# Nanobody substitutions at the surface of HypA

The nanobody covers a strand, an adjoining helix and a short loop on HypA, a hydrogenase maturation factor from Gammaproteobacteria. All structures and binding outcomes described here are computed predictions, not measurements.

Target sequence: MHELSLCRALIDQLQQQAAVSGFSRVTQIWLEVGVLAAVVPEAMQFGFEAASHGTLAQGAQLHIIRLPAEAYCRACGVKTDIQQRYQPCPHCGEFQLEVVSGETLSVRELEVE

Starting nanobody: QVQLQESGGGLVQAGGSLRLSCAASGSGIIILRMGWYRQAPGKQRELVAAIEKDGSLEYANSVKGRFTISRDNAANTVYLQMNSLKPEDTAVYYCNVRVRPPSGLLIKYWGQGTQVTVSS

Numbering is sequential along each chain rather than by an antibody scheme. Target residues are labelled as such, and all others belong to the nanobody. Initially, CDR3 residues 105–109 lie along target residues 107–112, joined to that strand by backbone hydrogen bonds, while framework residues Q1 and W110 touch target G22 and E111, respectively. Each trial modifies the reference, meaning the best design so far, and is compared with it.

## Trial 1: R98→D + L106→M

In CDR3, R98 forms a salt bridge with target E109. L106 rests against that glutamate and makes backbone hydrogen bonds with target R108 and L110. The predicted effect of R98→D + L106→M is strongly unfavorable, and the starting design remains the reference. The variant cannot be placed reliably on the target. Aspartate may be repelled by target E109, although the substitutions cannot be judged separately.

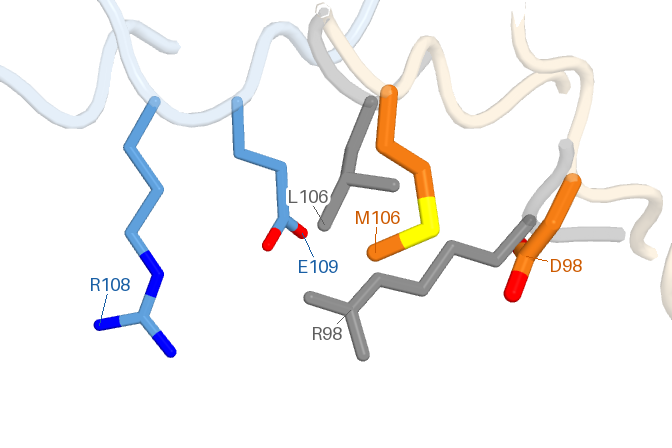
R98→D + L106→M near target R108 and E109, with old side chains in gray, new ones in orange and target residues in blue. Only one of the repeated predictions is pictured each time, with dashes for its possible hydrogen bonds; some don't hold up in repeat predictions, and the text doesn't count them.

## Trial 2: L105→M

CDR3 residue L105 sits between helix and strand, touching target Q17 and target residues 107–110. Methionine here is predicted to improve binding and enters the reference. M105 contacts only target Q17, V107 and L110, so the gain does not come from additional partners. Its flexible, unbranched chain may fit this largely nonpolar spot better.

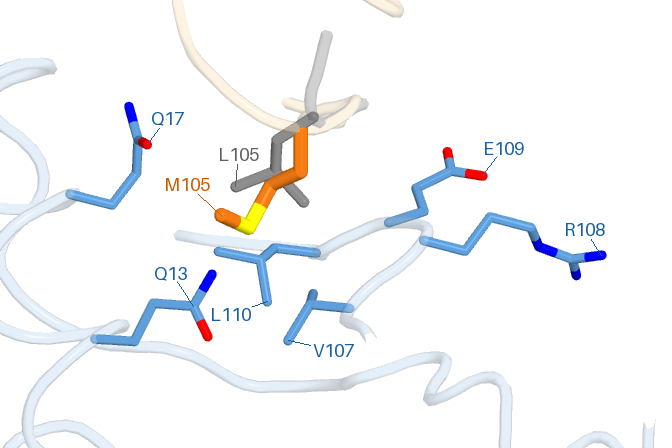
L105→M with target Q13, Q17, V107, R108, E109 and L110.

## Trial 3: M105→H

Histidine replaces the methionine lying against target Q17, V107 and L110. With M105→H in place, predicted binding is weaker, so methionine stays. H105 keeps those neighbors and hydrogen-bonds through its backbone to target Q17, but L106 loses its backbone bond to target R108. A rigid, polar ring may disturb the strand pairing.

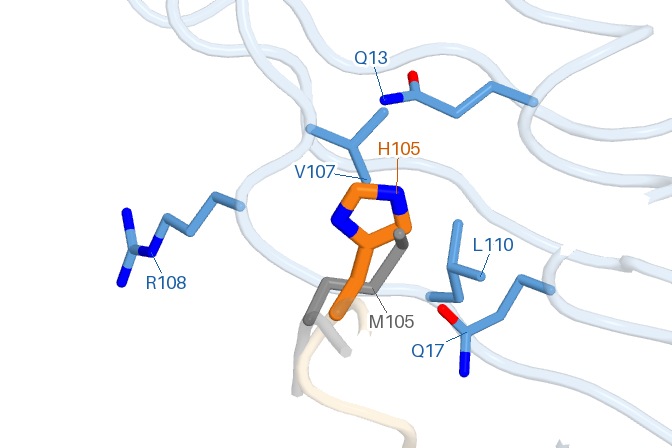
M105→H with target Q13, Q17, V107, R108 and L110.

## Trial 4: R98→G

R98→G removes the side chain that bridges to target E109. The change seems to do little to predicted binding, and arginine is retained. G98 has no persistent target contact, and K108 loses touch with target W30. The salt bridge appears dispensable, suggesting that its loss alone does not explain trial 1.

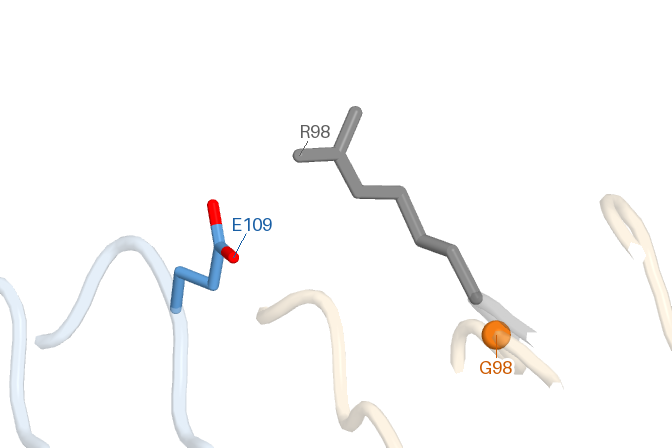
R98→G beside target E109.

## Trial 5: K108→R + Y109→F

In CDR3, K108 lies against target W30, E109 and E111, its backbone bonded to target L110 and V112. Y109 touches target V112. The modelled effect of K108→R + Y109→F is favorable, and both are carried forward. R108 preserves the lysine's contacts and adds a salt bridge to target E109, while F109 additionally reaches target F23. Better charge pairing and nonpolar packing could each contribute.

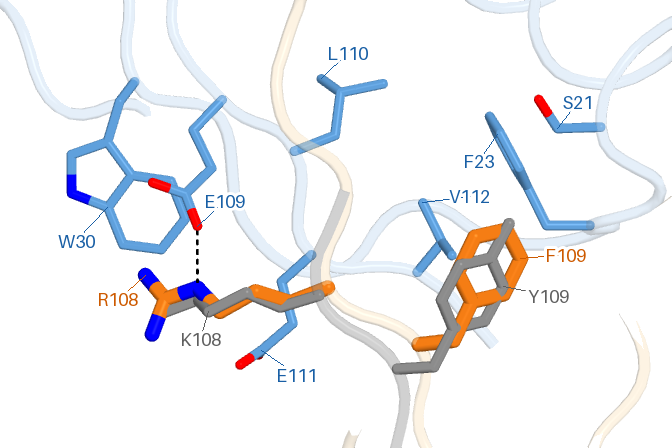
K108→R + Y109→F with target S21, F23, W30, E109, L110, E111 and V112.

## Trial 6: P101→R + R108→L

P101, in CDR3, only grazes target Q17 and S21, whereas R108 bridges to target E109 and touches target W30 and E111. P101→R + R108→L is predicted to worsen binding greatly and is discarded. The nanobody shifts, and R101 forms a salt bridge with target E111. L108 retains the backbone bond to target L110 and rests against target V112, while S103 and I107 lose target Q17. Moving the positive charge may pull the loop out of position.

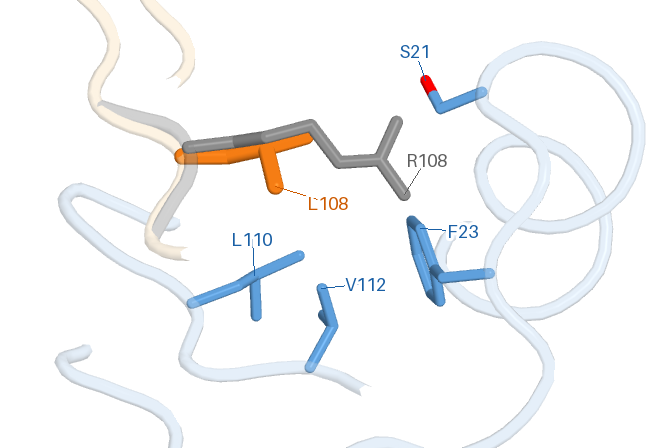
R108→L with target S21, F23, L110 and V112, the old nanobody superimposed on the new pose.

## Trial 7: S103→T + R108→K

CDR3 residue S103 hydrogen-bonds to target Q17, and R108 pairs with target E109. With S103→T + R108→K in place, computed binding is weaker, and neither is kept. T103 preserves the hydrogen bond and adds packing against target Q17. K108 keeps the arginine's packing and backbone bonds but lacks its salt bridge, the likelier source of the decline.

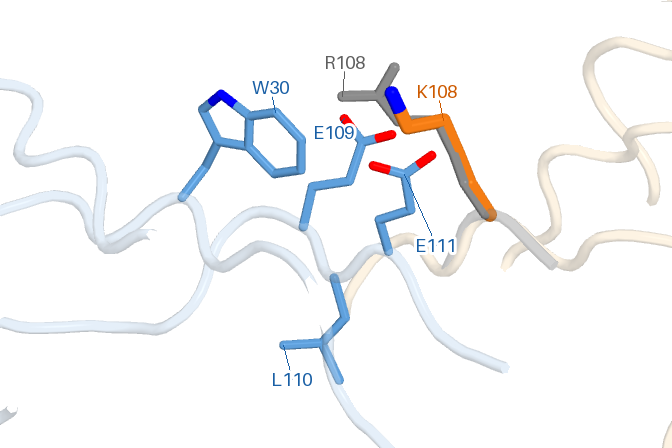
R108→K with target W30, E109, L110 and E111.

## Trial 8: M105→D

M105→D puts a short acidic side chain where methionine meets target Q17, V107 and L110. The change is predicted to hurt binding and is dropped. D105 merely brushes target Q13 and V107. L106 loses its backbone bond to target R108, and I107 loses target Q17. As with histidine, a polar group seems poorly suited to this spot.

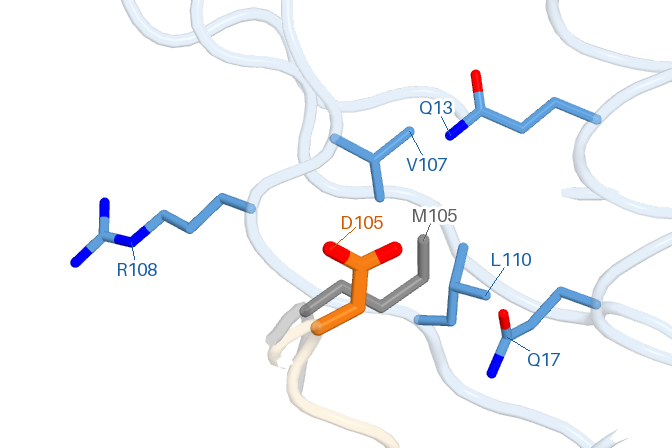
M105→D with target Q13, Q17, V107, R108 and L110.

## Trial 9: S103→T

Threonine now replaces only the serine bonded to target Q17. The predicted effect is neutral, and serine stays. T103 again keeps the bond and adds packing, without evident benefit. This points to R108→K as the unfavorable substitution in trial 7.

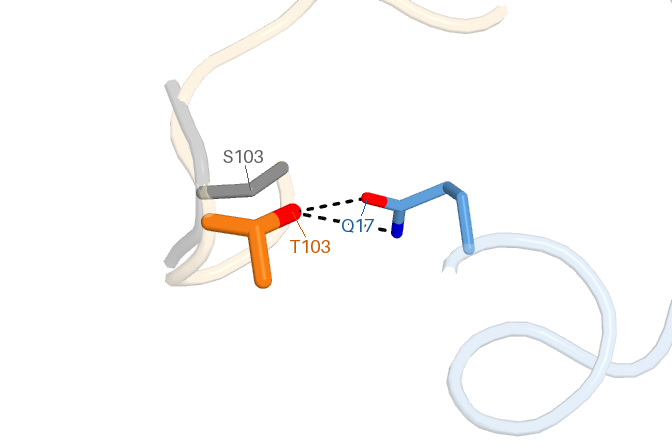
S103→T beside target Q17.

## Trial 10: P101→L + L106→K

P101 lightly touches target Q17 and S21, while L106 lies against target E109 within the paired strand. P101→L + L106→K is predicted to improve binding, and both join the reference. The new residues keep their predecessors' contacts, and S103 and I107 lose target Q17, so contacts do not explain the gain. Lysine may complement the nearby negative charge without a salt bridge, or replacing proline may relax the loop.

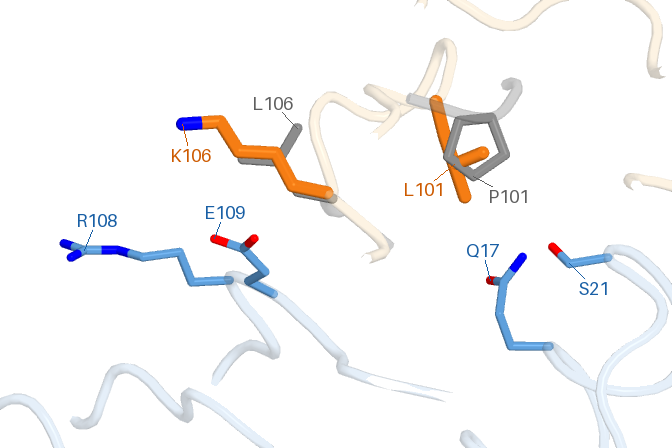
P101→L + L106→K with target Q17, S21, R108 and E109.

## Trial 11: F109→L

The ring of F109 rests against target F23 and V112. With leucine in its place, modelled binding is weaker, so phenylalanine remains. L109 touches target V112 and E113 but not target F23, which I107 now contacts. Q1 also loses a hydrogen bond to the backbone of target A19. The smaller side chain probably spans this nonpolar patch less well.

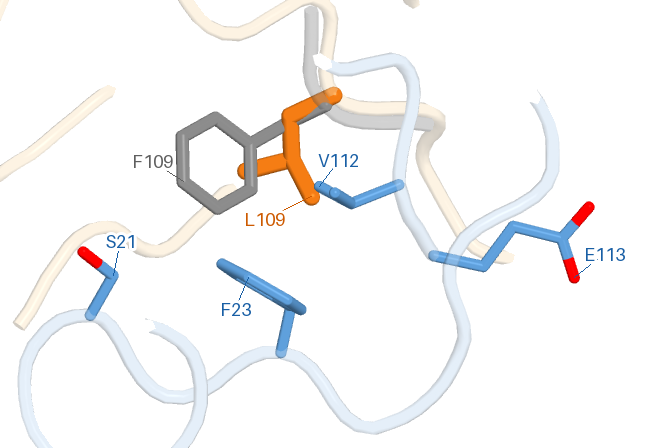
F109→L with target S21, F23, V112 and E113.

## Trial 12: R108→T

R108→T shortens the side chain that spans target W30, E109 and E111. The change seems to hurt predicted binding and is not adopted. T108 keeps the backbone bonds and target E111 contact but loses target W30 and E109, while I107 gains target L110. Threonine appears to lack the necessary reach and charge.

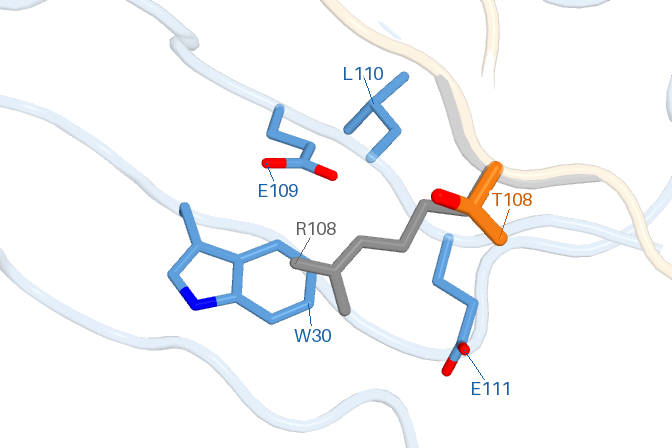
R108→T with target W30, E109, L110 and E111.

## Trial 13: K106→Y + R108→F

K106 and R108 both touch target E109, the arginine through a salt bridge. The computed effect of K106→Y + R108→F is strongly unfavorable, and the reference stands. Both aromatics retain the backbone bonds and lie against target E109, but the salt bridge and target W30 contact disappear. Removing both positive charges from this acidic surface is a plausible cause.

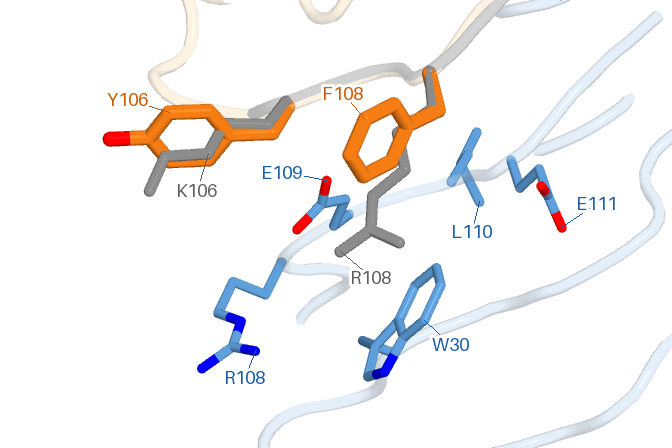
K106→Y + R108→F with target W30, R108, E109, L110 and E111.

## Trial 14: L101→W + R108→H

L101 skims target Q17 and S21, and R108 reaches target W30, E109 and E111. L101→W + R108→H is expected to worsen binding greatly and is set aside. W101 settles against target V20 and S21. H108 exchanges the salt bridge for a hydrogen bond and loses target W30. Q1 and I107 gain packing, but Q1 loses its bond to target A19. The added packing may not offset the lost charge, though neither substitution is isolated.

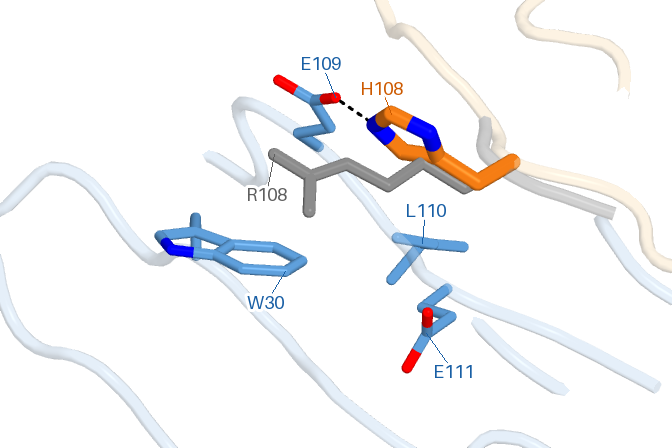
R108→H with target W30, E109, L110 and E111.

## Trial 15: R108→Y

Tyrosine alone replaces the arginine that pairs with target E109 and touches target W30. With R108→Y in place, predicted binding is far weaker, and arginine stays. Y108 hydrogen-bonds to target E109 and keeps the backbone bonds, but loses the salt bridge and target W30. Threonine loses these too at less cost, so the bulky ring may impose a further penalty.

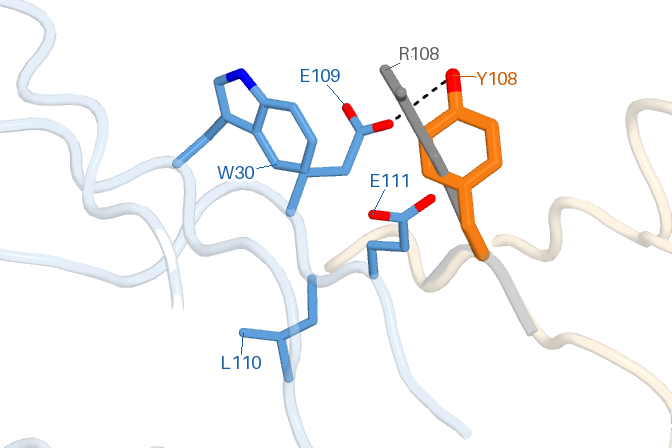
R108→Y with target W30, E109, L110 and E111.

## Trial 16: R108→K + F109→Y

R108→K + F109→Y restores the starting residues where arginine bridges to target E109 and phenylalanine meets target F23 and V112. The change is predicted to hurt binding and is not retained. Y109 keeps both neighbors and hydrogen-bonds to the backbone of target S21, while Q1 gains contact with target S21 and G22. K108 again lacks the salt bridge, which probably outweighs these additions.

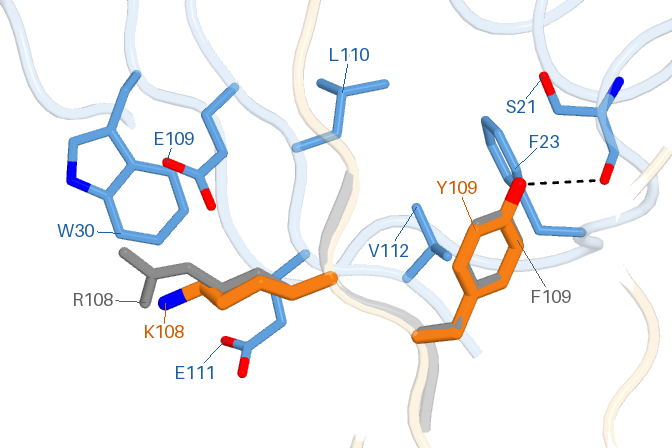
R108→K + F109→Y with target S21, F23, W30, E109, L110, E111 and V112.

## Trial 17: K106→A + F109→I

K106 lies against target E109, and F109 against target F23 and V112. The predicted effect of K106→A + F109→I is strongly unfavorable, leaving the reference unchanged. A106 keeps the lysine's contacts without its charge. I109 touches only target V112, and Q1 loses its bond to target A19. The lost charge and lost aromatic contact may both matter.

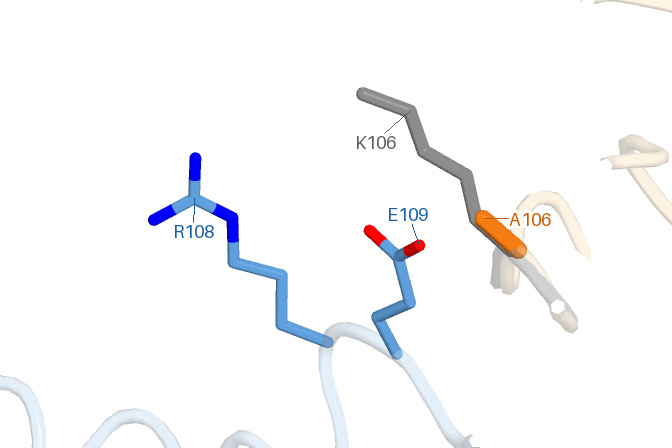
K106→A with target R108 and E109.

## What the predictions favor

The best design is that of trial 10, carrying P101→L, L105→M, L106→K, K108→R and Y109→F. Its interface is modelled with confidence, and its predicted binding is far better than that of the starting nanobody.

Final nanobody: QVQLQESGGGLVQAGGSLRLSCAASGSGIIILRMGWYRQAPGKQRELVAAIEKDGSLEYANSVKGRFTISRDNAANTVYLQMNSLKPEDTAVYYCNVRVRLPSGMKIRFWGQGTQVTVSS

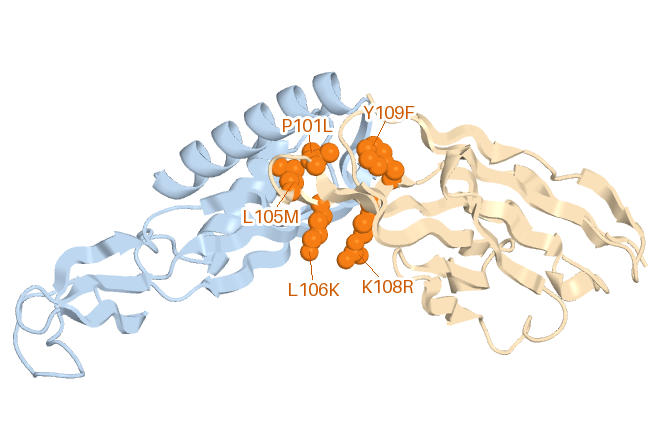
The final complex, with the target in pale blue, the nanobody in pale orange and side chains differing from the start as orange spheres.

The predictions favor a CDR3 that pairs with the target strand through the backbones of residues 106 and 108. Framework W110 extends the pairing to target V112, while Q1 and V2 hold the backbone of target residues 19–21.

Position 108 shows the clearest preference, for arginine, which bridges to target E109 while lying against target W30 and E111. Position 105 favors a flexible, nonpolar methionine against target Q17, V107 and L110. Position 109 appears to favor an aromatic ring spanning target F23 and V112, with phenylalanine in the best design. Lysine at 106 and leucine at 101 are supported only as a pair, while the R98 salt bridge and the choice of serine or threonine at 103 matter little.

The predictions disfavor replacing R108, especially with an aromatic residue, placing histidine or aspartate at 105, and using a branched aliphatic residue at 109. Acidic side chains near target E109 may also be best avoided.